Target, an anti-sigma factor antagonist from Amycolatopsis: MSPLDISVTASDTDTVVTVSGEIDLAVSDSLRRSLEEELRFTPAALIADLSKVTFCDSSGFTAFVQIRAKAEEAGVPFILVTQERALLRPMSLLGLDAVFNVHPTLDSARDSLTH

Starting antibody Fv, numbered sequentially along each chain: VH: QVQLVESGAEVKKPGSSVKVSCKASGGDVKHLIISWVRQAPGRGLEWMGRFFIAFDVANYAQNFPGRVTITADKSTSTVYMELRSLTSDDTAVYYCARTHRHDSLDVWGQGTMVTVSS VL: AIRMTQSPSTLSASVGDRVTITCRASQTDDEAAAWYQQKPGKAPKLLIYDTSSLQSGVPSRFSGSGSGTEFTLTISSLQPDDFATYYCQQDDLKEFITFGQGTRLEIK

Backbone model:
Amino acid sequence: MSPLDISVTASDTDTVVTVSGEIDLAVSDSLRRSLEEELRFTPAALIADLSKVTFCDSSGFTAFVQIRAKAEEAGVPFILVTQERALLRPMSLLGLDAVFNVHPTLDSARDSLTH
Amino acid sequence: QVQLVESGAEVKKPGSSVKVSCKASGGDVKHLIISWVRQAPGRGLEWMGRFFIAFDVANYAQNFPGRVTITADKSTSTVYMELRSLTSDDTAVYYCARTHRHDSLDVWGQGTMVTVSS
Amino acid sequence: AIRMTQSPSTLSASVGDRVTITCRASQTDDEAAAWYQQKPGKAPKLLIYDTSSLQSGVPSRFSGSGSGTEFTLTISSLQPDDFATYYCQQDDLKEFITFGQGTRLEIK
């Protein structure tokens, strides 16, 4: 089992929370709290870089829906970064692809913010 | 940890419907994904659909066009599978199972025998 | 539609044998498989997920491998308890969960 790793890189233009491993019930609450803490700093944008995440269950998607709602209330753009089928397919099945702002790469996510 | 308990065996007539229940307990039942899989006597496994409890969303196999409805009651942590317009070909054991990592089915109910006979 | 085709359909073997069951996906997008064991009158039991990951509580004589469209389940030294029917399943398909037709492993 790959444990969940979370790291944070803050800059003037965005805060990137980099996540690797598998997102399930054991870690989804910890992940949500980490994202909430970064959101409290009211960054110019909050990016969850999930490019190294290989699995996400319903508890993980619930956490991201909750963060999206809080980011919207705070006026902070919230972006997910992933190309993984293991994330994109469940998003589509759940209708969440219309809810989340998803980019295939971190560069694409950052480019969207400069316009 | 997670346990799935299905409803009892059913005997049905052709043309009627059956509704099988799957009660989840143990662990975090609010976020389960429950699949339904059937197996006719002496035959292989046939996936029917899945239900995302947290999101109240179902996805269905193509083999049962318009015949299957999967729903849940979150207050009782129970998922239901209804199969309509029954024929003798629907005689099978119906399993519920937790859909988990990589769409694997890692926890199974004991199965519900549904017999369709005239 | 994606199909998972198992071979052989029936396999006769003796205790102690090394046996291999193969599962082929109809499309190249199927990058992982799961494997199940089922005994008569019982629900299936997950053995392997994500091609090679051993489910908790499953004996280490079971192993999985594969890539692309071809996946294998290997039992390194067959035990009496291993005579059963085995199913493969693709586990990262776009829309559906699909099982192979099954391989019945019988005592020789």

All structures and binding effects here were model predictions, and experiments might show something different.

## Trial 1

The sequence containing heavy F52Y + heavy H102K was predicted to bind the target far more loosely than the starting design, the first baseline. Heavy Phe52, in CDR-H2, had packed against Leu93 and Leu94, two hydrophobic residues on a target helix. Heavy His102, in CDR-H3, had only grazed target Thr54.

The pair added a hydroxyl beside the leucines and a positive charge to CDR-H3. The variant could not be placed on the target with confidence, so neither change could be singled out as the cause. The baseline stayed.

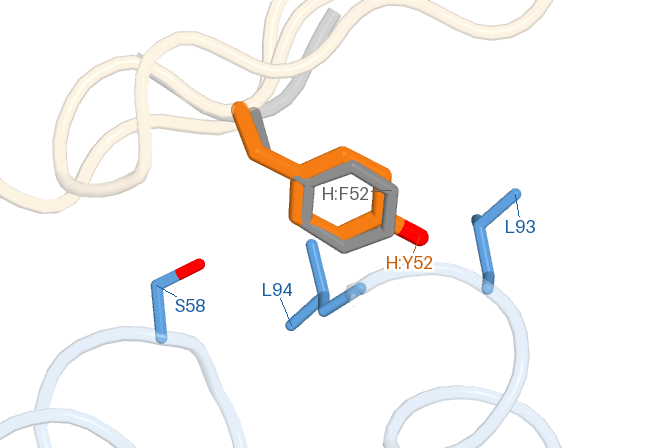
Heavy F52Y with target Ser58, Leu93 and Leu94, showing the old side chain in gray, the new one in orange and target residues in blue. In every panel, a dashed line is a polar contact in that particular model; the discussion ignores those that don't recur across predictions.

## Trial 2

Predicted binding after heavy F52Y + light D92Q was about the same. Heavy Tyr52 kept the contact with target Leu94 but lost the one with Leu93. In CDR-L3, light Asp92 had brushed target Arg85 and Arg89, whereas Gln92 made a backbone hydrogen bond to Arg89. The salt bridge from heavy Asp103 to that arginine disappeared.

Gains and losses may have cancelled. Tyrosine was tolerated at heavy 52 in this pairing, which cast some suspicion on heavy Lys102 in the previous trial. Neither change was kept.

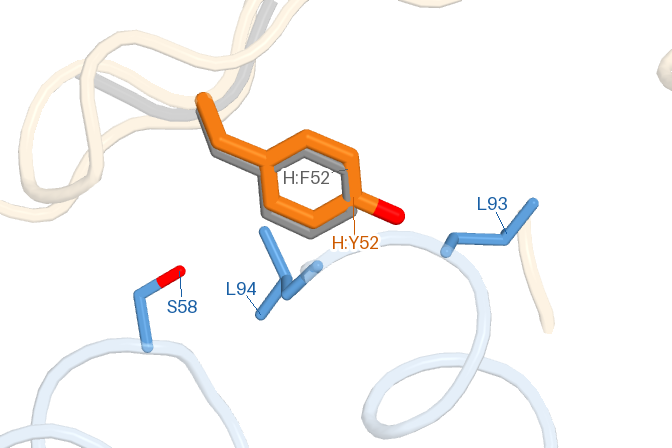
Heavy F52Y with target Ser58, Leu93 and Leu94.

## Trial 3

Light Y49M + light K94D left the binder's predicted potency essentially unchanged. Light position 49, in the framework, had no steady contact with the target as either tyrosine or methionine. Light Lys94, in CDR-L3, had grazed target Arg89, and Asp94 grazed both Arg85 and Arg89.

Reversing a positive charge near two arginines could be favorable in principle, but the aspartate formed no salt bridge and was probably too peripheral to matter much. The baseline was retained.

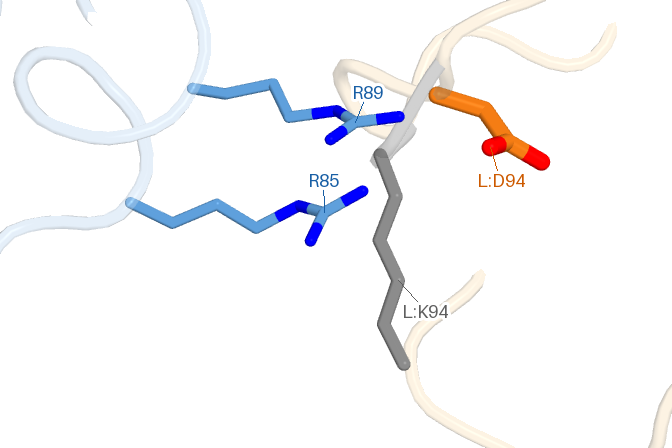
Light K94D with target Arg85 and Arg89.

## Trial 4

The heavy H31R + light D92I variant bound the target far worse in the prediction. Heavy His31, in CDR-H1, had rested against Ser58 and Ser59 on a target helix, while light Asp92 had lain at the edge of target Arg85 and Arg89.

No reliable binding arrangement emerged for the variant. A long, charged arginine may have fitted poorly against the serines, and isoleucine removed a negative charge near the target's arginines, but these possibilities could not be separated. Both changes were dropped.

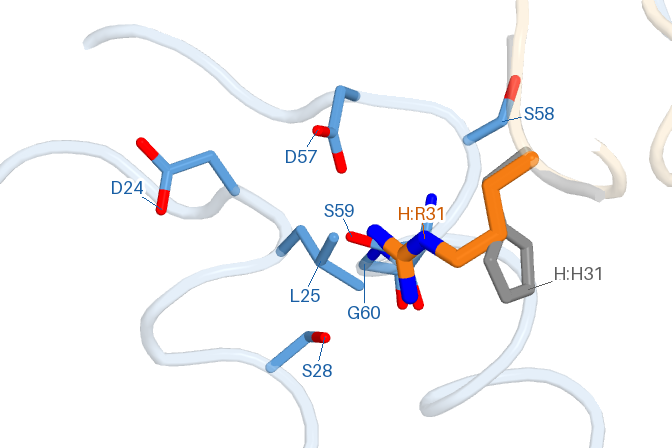
Heavy H31R, with the variant overlaid on the earlier design's pose, beside target Asp24, Leu25, Ser28, Asp57, Ser58, Ser59 and Gly60.

## Trial 5

Under heavy D28T, predicted affinity for the target went down. Heavy Asp28, in CDR-H1, had packed against Leu25 in a target loop, and Thr28 hardly reached it. Nearby, heavy His31 gained contact with target Thr62 but lost Ser58. Light Leu93 also gained packing against target Arg89.

Threonine might seem a better neighbor for leucine than a charged aspartate does. However, its branch next to the backbone may have shifted CDR-H1 and loosened the fit. Heavy Asp28 remained in the baseline.

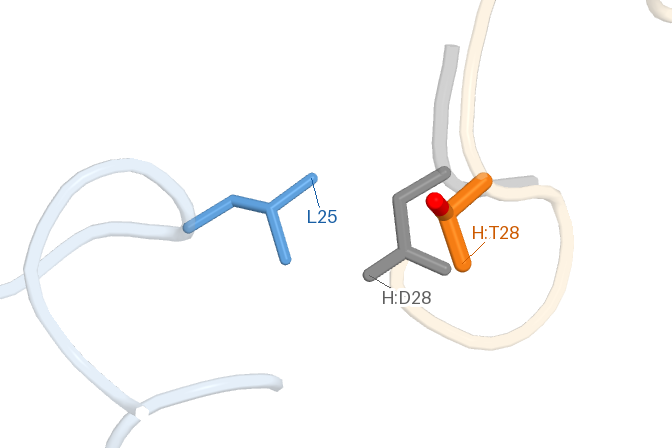
Heavy D28T with target Leu25.

## Trial 6

The sequence containing light L93R was modelled as binding more loosely. This CDR-L3 position made a backbone hydrogen bond to target Arg89 both before and after the change, but the surroundings rearranged. Light Lys94 now packed against Arg89, and light Glu95 formed a salt bridge with it. Heavy Asp103 lost its own salt bridge to Arg89, and heavy Arg50 was no longer close to that like charge.

These mixed shifts did not clearly explain the decline. One possibility was that an extra positive charge suited the neighborhood of target Arg85 and Arg89 poorly. The change was not kept.

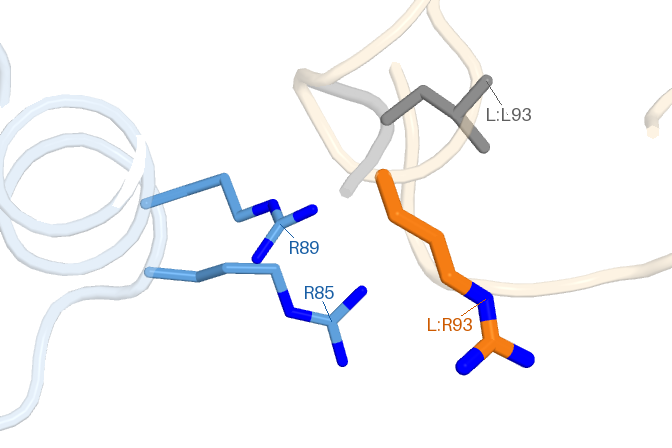
Light L93R with target Arg85 and Arg89.

## Trial 7

Computed binding after heavy H31Y + light D92Y was stronger. Heavy Tyr31 preserved the histidine's contacts with target Ser58 and Ser59 and added Leu25 and Thr62, spanning the target's loop and helix. Light Tyr92 had no steady target contact, where the aspartate had brushed Arg85 and Arg89.

Tyrosine offers a broad ring for packing and a hydroxyl compatible with polar surroundings, a plausible match for this mixed surface. The contacts pointed toward heavy Tyr31, although the paired trial could not establish its share of the gain. Both changes entered the baseline.

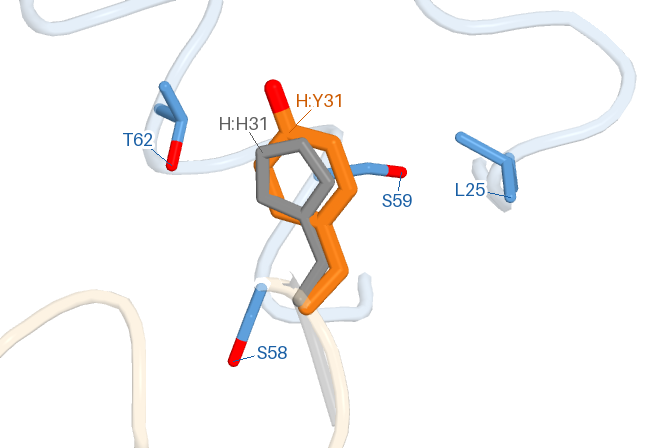
Heavy H31Y with target Leu25, Ser58, Ser59 and Thr62.

## Trial 8

Heavy H102G + light K94P rendered the binder more potent in the prediction. Heavy position 102 had no steady target contact as histidine in this baseline, or as glycine afterward. Light Lys94 had skimmed target Arg85, Arg89 and Leu93, while Pro94 made no lasting contact. Elsewhere, light Asp91 gained a salt bridge with target Arg89, and light Glu95 stopped packing against target Leu93.

The benefit therefore seemed indirect. Glycine permits more backbone conformations and proline fewer, so either could have reshaped its loop. Removing the lysine's charge was a less convincing explanation alone, since replacing it with aspartate had brought no clear gain. Both changes were carried forward.

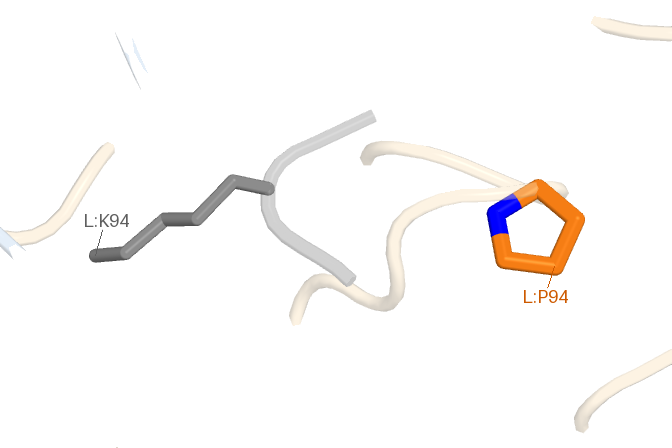
Light K94P, with the old binder overlaid on the new pose and no target residue near enough to be drawn.

## Trial 9

The heavy A54P variant was predicted to bind the target worse. Alanine and proline at this CDR-H2 position both touched target Ser58 and Thr62 only lightly, so the contacts did not account for the loss.

Proline restricts the backbone and removes an amide hydrogen, which may have strained the loop carrying heavy Phe52 and heavy Phe55. The baseline kept its alanine.

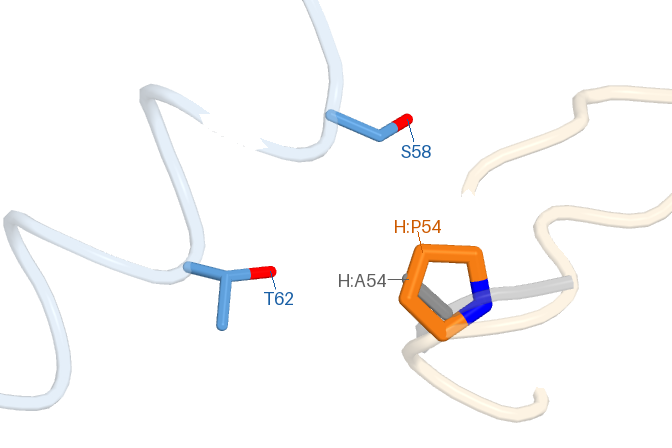
Heavy A54P with target Ser58 and Thr62.

## Trial 10

Under light D91Y + light F96K, expected affinity held roughly steady. Light Asp91, in CDR-L3, gave up its salt bridge with target Arg89, and Tyr91 made no steady contact in its place. Light position 96 only grazed Arg89 as either phenylalanine or lysine. Meanwhile, heavy Asn59 gained a hydrogen bond to the backbone of target Leu93, and light Tyr92 packed against target Arg85.

The salt bridge apparently contributed little or was offset by the new contacts. The baseline did not change.

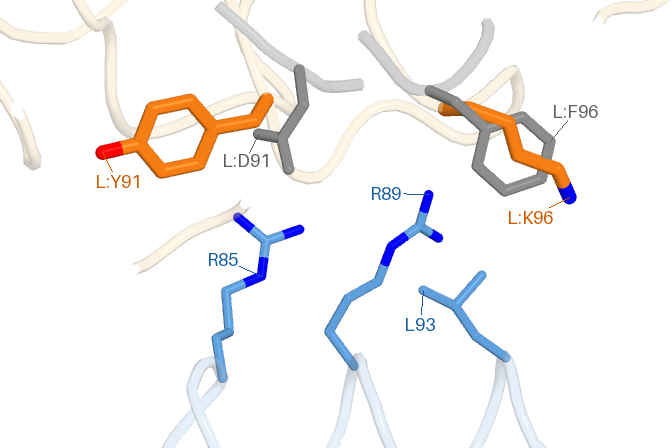
Light D91Y + light F96K with target Arg85, Arg89 and Leu93.

## Trial 11

The sequence containing heavy Y31F + heavy F52L bound the target far more loosely in the model. Heavy Tyr31 had covered target Leu25, Ser58, Ser59 and Thr62, and heavy Phe52 had lain against target Leu93 and Leu94. The variant's position on the target was too uncertain to read new contacts.

One change removed a hydroxyl, and the other replaced a flat ring with a smaller, branched side chain. Either or both could have undermined the fit, and neither was adopted.

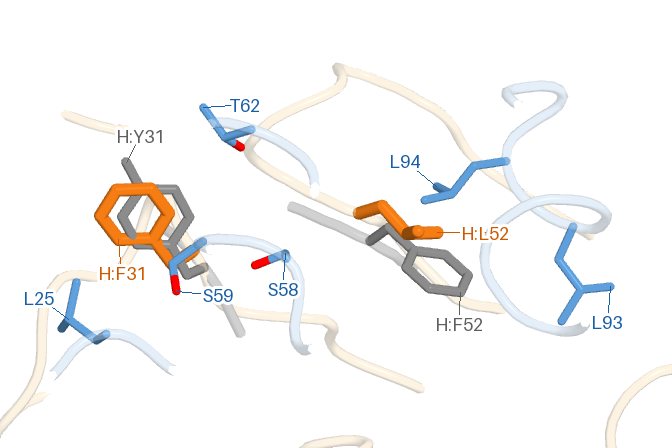
Heavy Y31F + heavy F52L with target Leu25, Ser58, Ser59, Thr62, Leu93 and Leu94.

## Trial 12

Predicted binding after heavy Y31L + heavy D103N was far weaker. Leucine removed the ring and hydroxyl that heavy Tyr31 had presented to target Leu25, Ser58, Ser59 and Thr62. Asparagine removed the charge behind the salt bridge from heavy Asp103, in CDR-H3, to target Arg89.

The variant had no dependable pose. That bridge had disappeared in trial 2 without an overall penalty, which made heavy Leu31 the likelier cause, though not a proven one. The baseline stood.

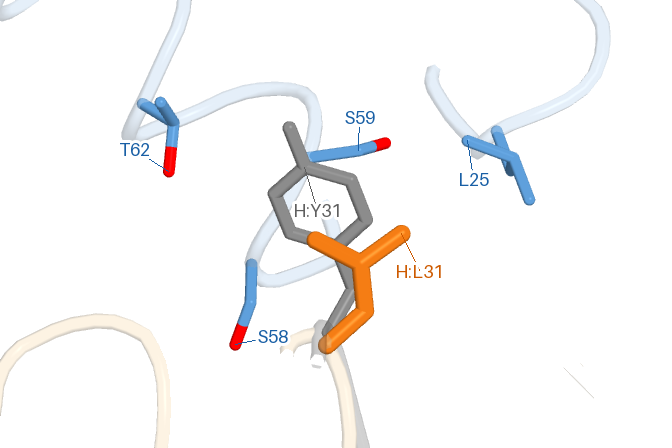
Heavy Y31L with target Leu25, Ser58, Ser59 and Thr62.

## Trial 13

Heavy Y31N rendered the binder far less potent by prediction. Asn31 still packed against target Ser58 and Ser59, but it no longer reached Leu25 or Thr62.

This single change isolated the position and suggested that a small polar group against the serines was not enough. Tyrosine's wider coverage probably mattered, although the separate role of its hydroxyl remained unresolved. Heavy Tyr31 was kept.

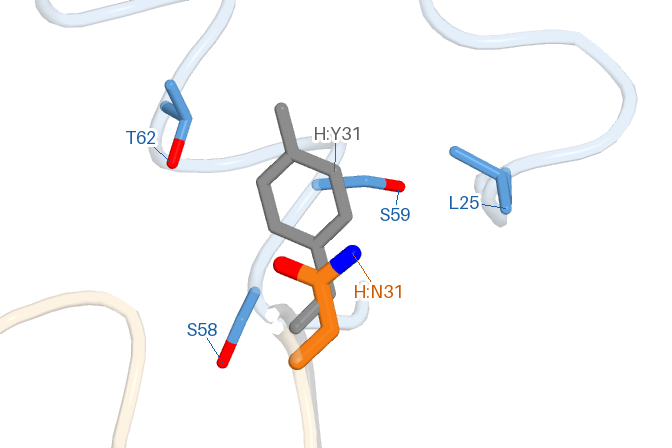
Heavy Y31N with target Leu25, Ser58, Ser59 and Thr62.

## Trial 14

The heavy F52W variant was predicted to bind the target better. Trp52 retained the phenylalanine's packing against target Leu93 and Leu94 and extended it to Pro90. Heavy Asn59 gained both packing against target Leu93 and a hydrogen bond to its backbone, while heavy His100 lost contact with target Phe55.

The larger indole ring plausibly covered more of this hydrophobic helix face, something tyrosine's added hydroxyl had not achieved. The change joined the baseline.

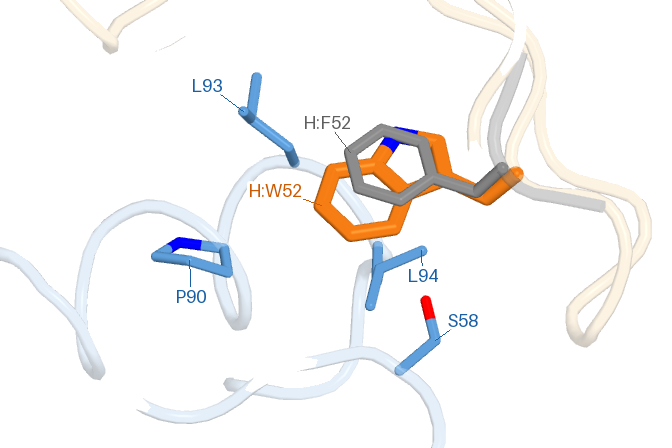
Heavy F52W with target Ser58, Pro90, Leu93 and Leu94.

## The resulting design

The best design carried heavy H31Y + heavy F52W + heavy H102G + light D92Y + light K94P. It was predicted to bind far better than the start, with a confidently modelled interface.

Final sequence: VH: QVQLVESGAEVKKPGSSVKVSCKASGGDVKYLIISWVRQAPGRGLEWMGRFWIAFDVANYAQNFPGRVTITADKSTSTVYMELRSLTSDDTAVYYCARTHRGDSLDVWGQGTMVTVSS VL: AIRMTQSPSTLSASVGDRVTITCRASQTDDEAAAWYQQKPGKAPKLLIYDTSSLQSGVPSRFSGSGSGTEFTLTISSLQPDDFATYYCQQDYLPEFITFGQGTRLEIK

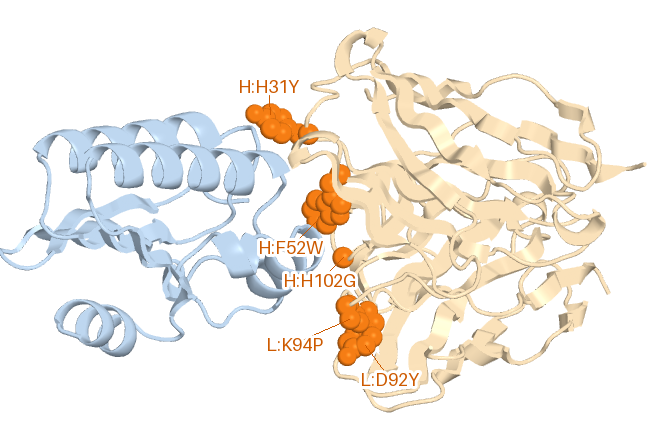
The whole final complex, with the target in pale blue, the binder in pale orange and side chains that differ from the start as orange spheres.

## What the predictions favored

The predictions favored large aromatic side chains at two heavy-chain positions: Tyr31 across target Leu25, Ser58, Ser59 and Thr62, and Trp52 across target Pro90, Leu93 and Leu94. Heavy Phe55 and Val57, neither of them varied, extended the hydrophobic packing. Both met target Leu94, and the phenylalanine also covered target Ser58, Phe61, Thr62 and Leu96.

Around this core, heavy Asp28 packed against target Leu25, and heavy Asn59 hydrogen-bonded to the backbone of target Leu93. Heavy Arg101 paired with target Glu22 and lay against target Phe55. Light Glu31 paired with target Arg85, and light Leu93 packed against target Arg89. Salt bridges to Arg89 came and went without tracking the outcome. Heavy Gly102 and light Pro94 were favored as a pair, perhaps for loop shape.

The changes to avoid, on single-change predictions, were asparagine at heavy 31, threonine at heavy 28, proline at heavy 54 and arginine at light 93. Arginine, leucine or phenylalanine at heavy 31, leucine at heavy 52 and lysine at heavy 102 also warranted caution, although each was tested only alongside another change.